Recognition of a bacterial type I site-specific deoxyribonuclease by a minibinder

A surface that combines an exposed strand with nonpolar side chains poses two chemical problems: its backbone needs hydrogen-bond partners, and its hydrocarbon needs shelter from water. Here such a surface, on a bacterial type I site-specific deoxyribonuclease, was paired with a 71-residue minibinder.

Target, possibly a single domain of the enzyme: MSNALYESDIEQLALEILKDEHDYKILYGPDISEGKYKEREYTEVILQGRLKKAVDTINDSIPDDAREEAIKKVLRTFSVSMMENNESFHRILTEGIDIKFNVGEGKSRTEKVWLIDFTNYDNNEFLAVNQFTIVENHNHKRPDIVLFINGIPLIVIELKNPIDENADVKAAFNQLQTYKQ

Starting binder: MAVEVTIRVGLPNDYDQVDFEVESISSSEDGLEFKKPNGKKVIVSLSKKNLISSESVIDDGEIVAYVLKKK

Folding the sequences together gives this model.
């Protein structure tokens, strides 16, 4: 008998390692997409409530109006990046967003709003969600594991059982190519 | 008999992807460590301990990890 791992074994081990060794919060996709603990629509990839919480914590010295404008700009930029295949969202992640706001008397200031705290790592939320269903243009996609920082999805992990070669490979490949769009 | 793993790192329309067979998975200091049947490793690094900036690390022609770093 083989000592081979099954995809469900690897999925579970990955979640356990992330939880126990790397302080990840672990959630089950259906739990946050439907029912009592719902926090997202299936068409929403960014977990907007978690993003807001992180932005408010990290940028607590910046006025609420500026933080709200930054979040709106992030969500818009993410949607544009998904459609236009540009790198502007990566720059926002690593450099923050400049927001101009009034400070009274016709004067304005530009402040940088950060999505990720690179100084105090404890201000960030690391989350792994398994079975994360996404609906886009009537297409259903369900990555096995998605890793989020502050509600922003950055890593997708897909798992397939040992090969029924052409059928399984084609199905996995098509699913991943859909995420590319 | 190894499970196939695909890792996509980045945005849906601007990402790097690796595909490999995995024999075992463990924890490393940097994150998840996937061991291939040939003994080589793929490391997925998005961790509280390593969150400094982003970079990709290539080992034996494979993408190994991304670490977000402040510029």
């Amino acid at each position: 008998m083989s000592n081979a791992l099954y995809e469900s074994d690897i999925e579970q081990l990955a979640l356990e390692i992330l939880k126990d060794e790397h302080d990840y919060k672990i959630l089950y996709g259906p739990d946050i997409s439907e029912g009592k603990y719902k926090e997202r629509e299936y068409t929403e990839v960014i977990l907007q409530g978690r993003l807001k919480k992180a932005v408010d914590t990290i940028n607590d010295s910046i006025p609420d109006d500026a933080r709200e404008e930054a979040i709106k700009k992030v969500l818009r930029t993410f949607s544009v990046s998904m459609m236009e295949n540009n790198e502007s969202f990566h720059r926002i992640l690593t450099e923050g967003i400049d927001i101009k706001f009034n400070v009274g008397e016709g004067k304005s200031r530009t402040e940088k709003v950060w999505l990720i705290d690179f100084t105090n790592y404890d201000n960030n939320e690391f989350l792994a969600v398994n079975q994360f269903t996404i609906v886009e243009n009537h297409n259903h996609k369900r990555p096995d594991i998605v890793l989020f920082i502050n509600g922003i999805p950055l890593i997708v992990i897909e798992l397939k059982n040992p090969i029924d070669e052409n059928a399984d490979v084609k199905a996995a490949f098509n699913q991943l190519q859909t995420y590319k769009q | 008999m190894a499970v196939e793993v695909t890792i996509r790192v980045g945005l849906p329309n601007d990402y790097d992807q690796v595909d490999f067979e995995v024999e075992s998975i463990s924890s490393s200091e940097d994150g998840l460590e996937f061991k291939k049947p040939n003994g080589k490793k793929v490391i997925v690094s998005l961790s509280k301990k390593n969150l400094i900036s982003s970079e990709s690390v290539i080992d034996d022609g494979e993408i190994v990890a991304y670490v977000l770093k402040k510029k």

All structures and outcomes were computed rather than measured, with each effect judged by comparing predicted interfaces. In the starting model, the binder's first strand paired with target L154 to K160, while its second and third strands met the target helix bearing L13 to H22. Each variant was made from, and compared with, the best design so far, called the baseline.

1. R8Y with S28A left predicted binding essentially unchanged. In the first strand, tyrosine kept arginine's backbone hydrogen bond to target V156 and added side-chain contact with target V156 and E158. Loop residue 28 still bonded to target H22 through its backbone, which needs no serine hydroxyl. Neither substitution was retained.

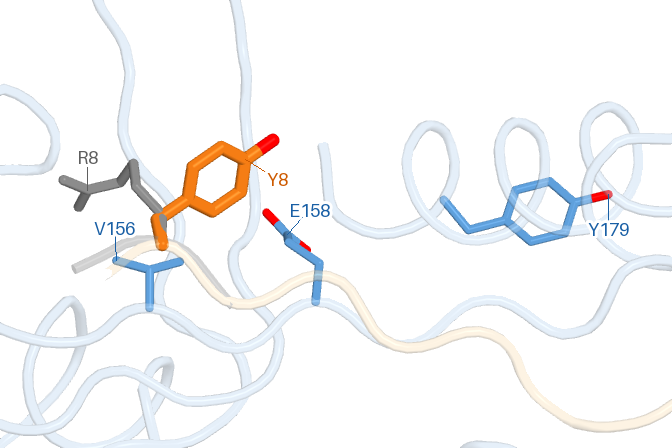
R8Y beside target V156, E158 and Y179, with the old side chain gray, the new one orange and target residues blue. Throughout, dashed lines are the polar contacts of just the one model drawn; the text follows the consensus of the predictions, so the two can differ.

2. F34V, V44F and L51T together made a far poorer predicted binder. Helical L51 had nestled among target F118, Y121, F126 and I149, whereas the smaller, polar threonine only grazed Y121. In the strands, V34 lost a marginal contact with target I10, F44 reached target I157 as well as I155, and I25 left target L13 and A14. Lost nonpolar burial probably mattered, although no single substitution could be blamed.

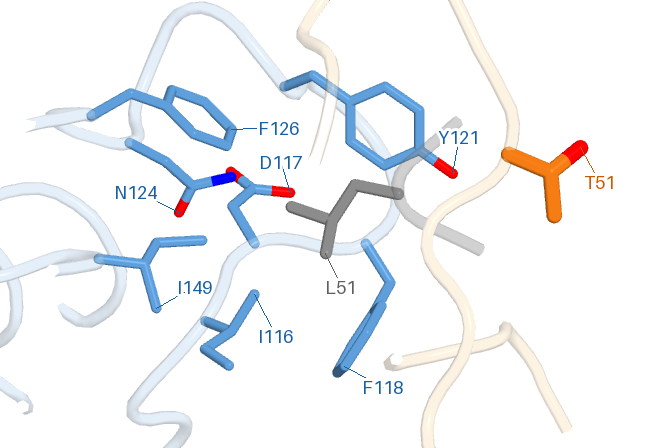
L51T among target F118, Y121, F126 and I149.

3. The variant carrying Y15F and K71V was neither a better nor a poorer predicted binder. Position 15, in the second strand, made no lasting target contact with either ring. At the terminus, valine stayed against target E95 but could not form lysine's salt bridge, suggesting that this charge pair contributed little.

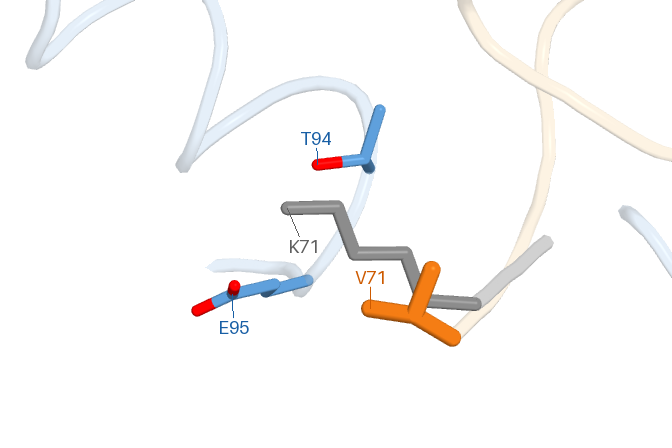
K71V beside target T94 and E95.

4. E4K alone made no appreciable difference to predicted binding. The backbone hydrogen bond from this first-strand position to target K160 survived the charge reversal, as expected of a main-chain interaction. The substitution was not kept.

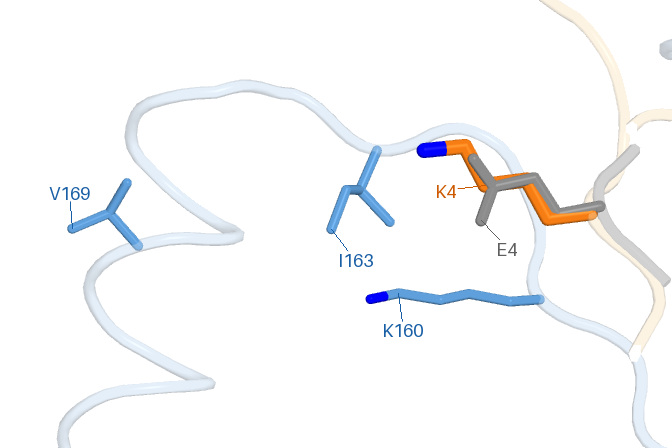
E4K near target K160, I163 and V169.

5. Combining E4L with N13E gave a comparable predicted binder. Leucine also preserved the backbone bond to target K160, while loop residue 13 extended its contacts from target S81 to N85 and N86. Elsewhere, binder I7 and L68 gained contacts and L51 lost target F126, with no net benefit.

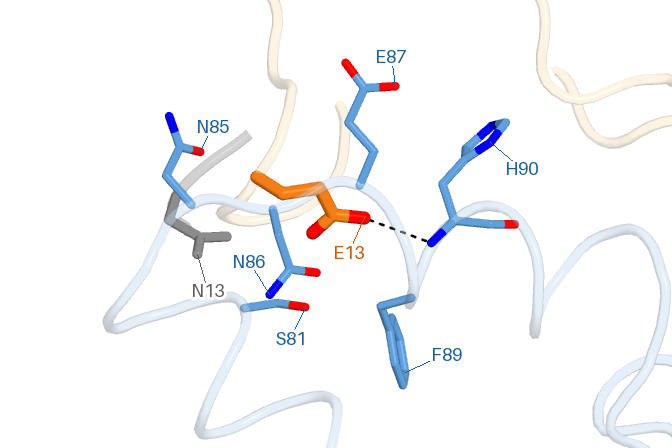
N13E near target S81, N85 and N86, with the old binder laid onto the new pose.

6. R8Y by itself left predicted binding about level. The ring lay against target V156 and the backbone bond persisted, but the added contact brought no evident advantage. The starting design remained the baseline.

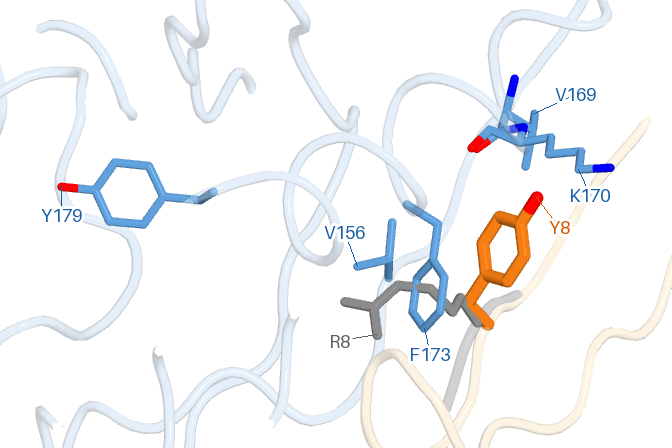
R8Y with target V156, F173 and Y179.

7. P12E, N13Q and E21K yielded an equivalent predicted binder. The loop gave up the contacts of P12 with target F78 and N13 with target S81, leaving Q13 just brushing target N85. Second-strand position 21 lost a faint contact with target I163. These interactions appeared dispensable.

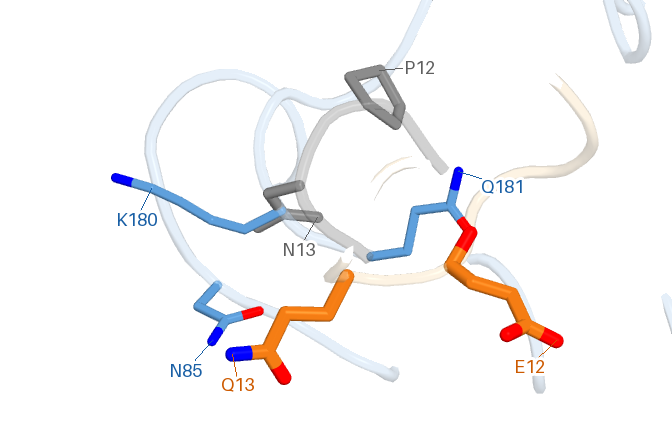
P12E and N13Q with target N85, K180 and Q181, the old binder laid onto the new pose.

8. With L11F, F34K and S47D, the design became a far poorer predicted binder. In the baseline, loop residue L11 rested against target F78 and F89, strand residue F34 skimmed target I10, and loop residue S47 skimmed target Y24 and F126. The variant could not be placed reliably, so its contacts were unknown. New charges beside nonpolar surfaces were one possible cause.

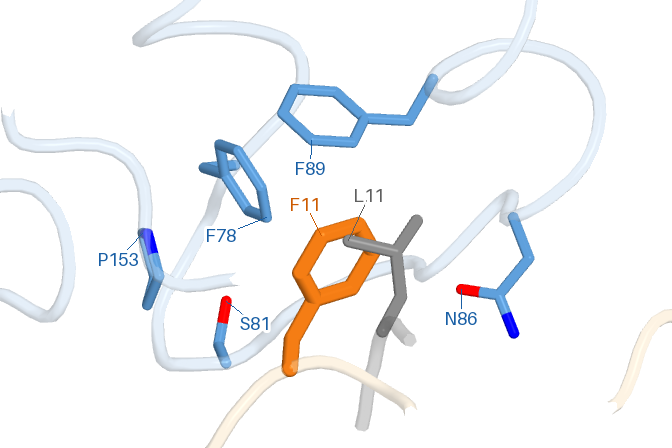
L11F with target F78, F89 and P153.

9. D19L with L32A produced a poorer predicted binder. Second-strand position 19 had no persistent target contact before or after. In the third strand, L32 had fitted against target A14, I17 and L18, whereas alanine only brushed target H22. The likeliest explanation was that a methyl group could not cover this nonpolar helix face.

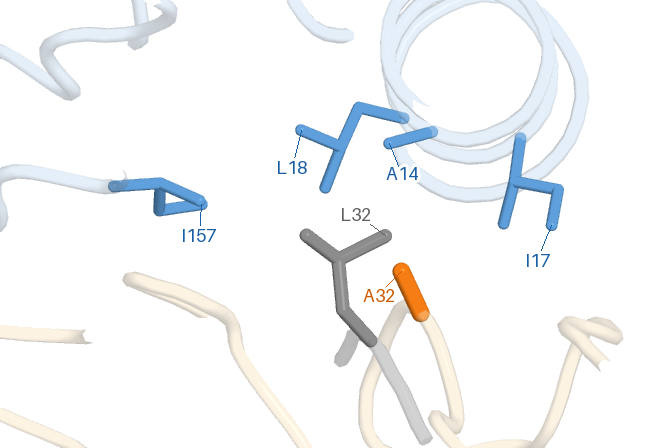
L32A facing target A14, I17, L18 and I157.

10. E55L gave a better predicted binder and became the baseline. Glutamate in the fifth strand had made no steady contact, but leucine reached target I149, plausibly giving that hydrocarbon a compatible neighbour. The interface also shifted: binder S27 gained target I17 and binder L46 gained target Y24, while binder V44 and L46 left target I155. The benefit may therefore have been partly indirect.

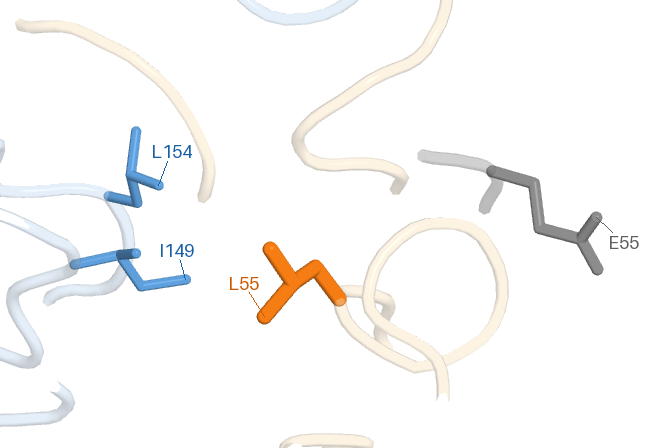
E55L near target I149 and L154, with the old binder laid onto the new pose.

11. Adding D14L and K49Y resulted in a far poorer predicted binder. Second-strand D14 had hydrogen-bonded to target H90, which a leucine side chain cannot do, and helical K49 had lightly touched target Y121. No dependable arrangement emerged for the variant, so the lost polar bond could not be separated from the added aromatic bulk.

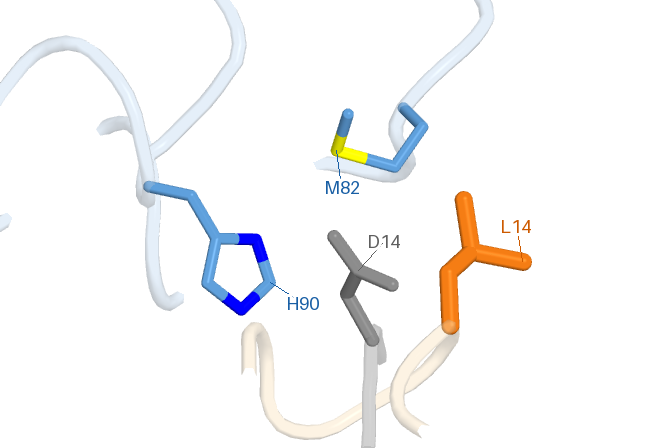
D14L near target M82 and H90, with the variant laid onto the earlier design's pose.

12. V3I was neutral for predicted binding and was not retained. Both branched side chains, in the binder's opening loop, met target Y6 and I10. Isoleucine exchanged target L159 for E7, and binder L46 lost its backbone bond to target Y24. The extra carbon seemed merely tolerated.

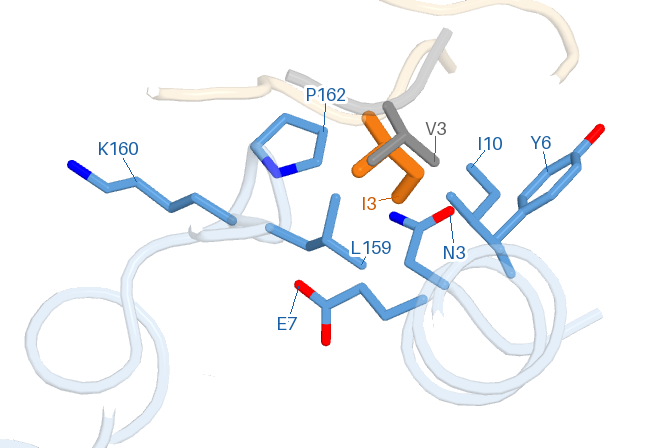
V3I among target Y6, E7, I10 and L159.

13. R8Y paired with L11F made a better predicted binder, and both joined E55L in the baseline. Y8 kept the backbone bond to target V156 and lay across target V156 and E158. Residue 11 moved from target F78 and F89 to V156, while binder L55 lost target I149. The rings may have covered the target strand more fully. The earlier neutrality of R8Y pointed to F11 or the combination, but the baseline had since changed. L11F was evidently not harmful in every setting, despite variant 8.

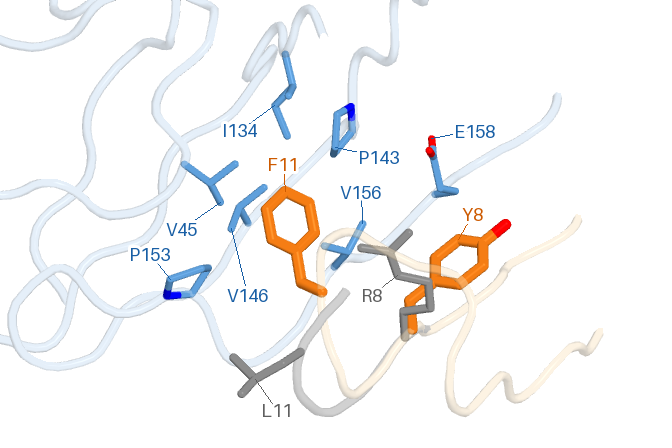
R8Y and L11F with target P153, V156 and E158.

14. The single substitution L32S gave a far poorer predicted binder. Leucine's contacts with target A14, I17 and L18 dwindled to a glancing touch on I17, and binder S27, S28 and G31 lost their hydrogen bonds to target H22. Consistent with variant 9, a sizeable nonpolar side chain here appeared to seat the neighbouring loop against the target helix.

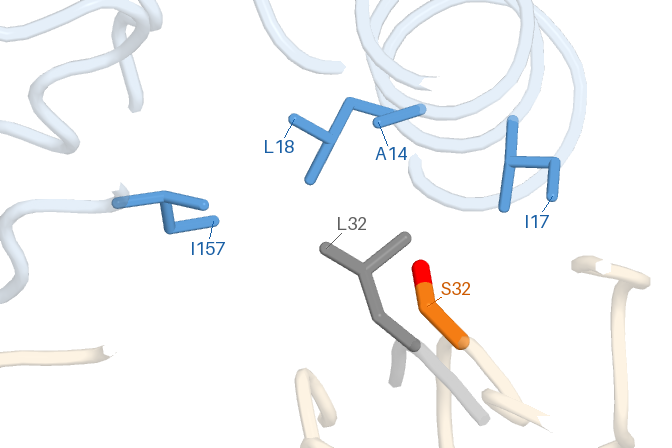
L32S facing target A14, I17, L18 and I157.

15. A2F, E4K and L46V together yielded a better predicted binder, and all were kept. Near the terminus, F2 only grazed target A4 and P162, the latter already within alanine's reach. K4 preserved the backbone bond to target K160. Loop residue V46 kept its backbone bond to target Y24 and contact with target Y24 and L147, but lost I155. These small changes did not explain the gain, and E4K alone had been neutral in the starting design.

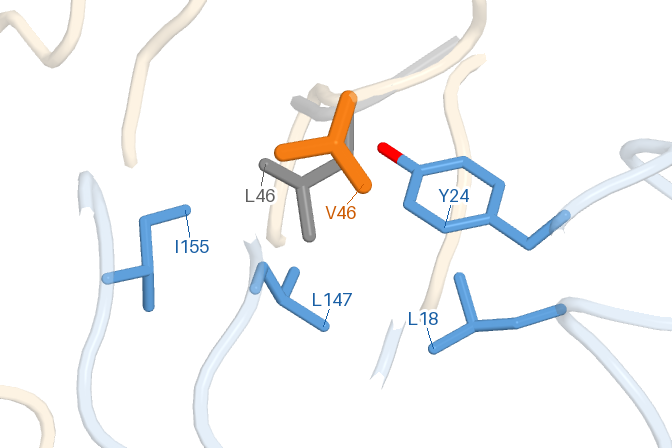
L46V among target L18, Y24, L147 and I155.

The best design was variant 15, a far better predicted binder than the start, carrying A2F, E4K, R8Y, L11F, L46V and E55L.

Final binder: MFVKVTIYVGFPNDYDQVDFEVESISSSEDGLEFKKPNGKKVIVSVSKKNLISSLSVIDDGEIVAYVLKKK

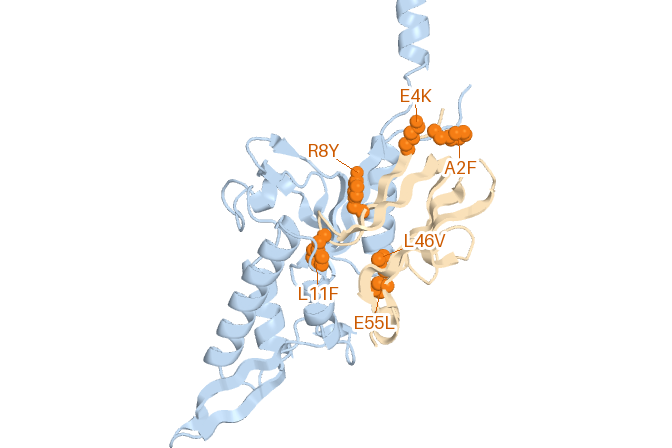
The final complex, with the target pale blue, the binder pale orange and side chains that differ from the start as orange spheres.

The predictions favored a binder that paired its backbone at positions 4, 6 and 8 with target K160, E158 and V156, and covered the surrounding nonpolar surface. Position 4 accepted acidic, basic or aliphatic side chains, and position 3 either valine or isoleucine. The clearest preference was for leucine at 32, against target A14, I17 and L18, beside a loop bonded to target H22. Leucine was preferred to glutamate at 55, and aromatic rings at 8 and 11 helped as a pair, with F11 meeting target F89 in the final model. Grouped substitutions gave less certain support to leucine at 51 among the target's aromatic rings, valine at 46, and a hydrogen-bonding side chain at 14. The predictions argued against small or polar residues at 32 and, more tentatively, against threonine at 51, new charges at 34 and 47, and D14L combined with K49Y.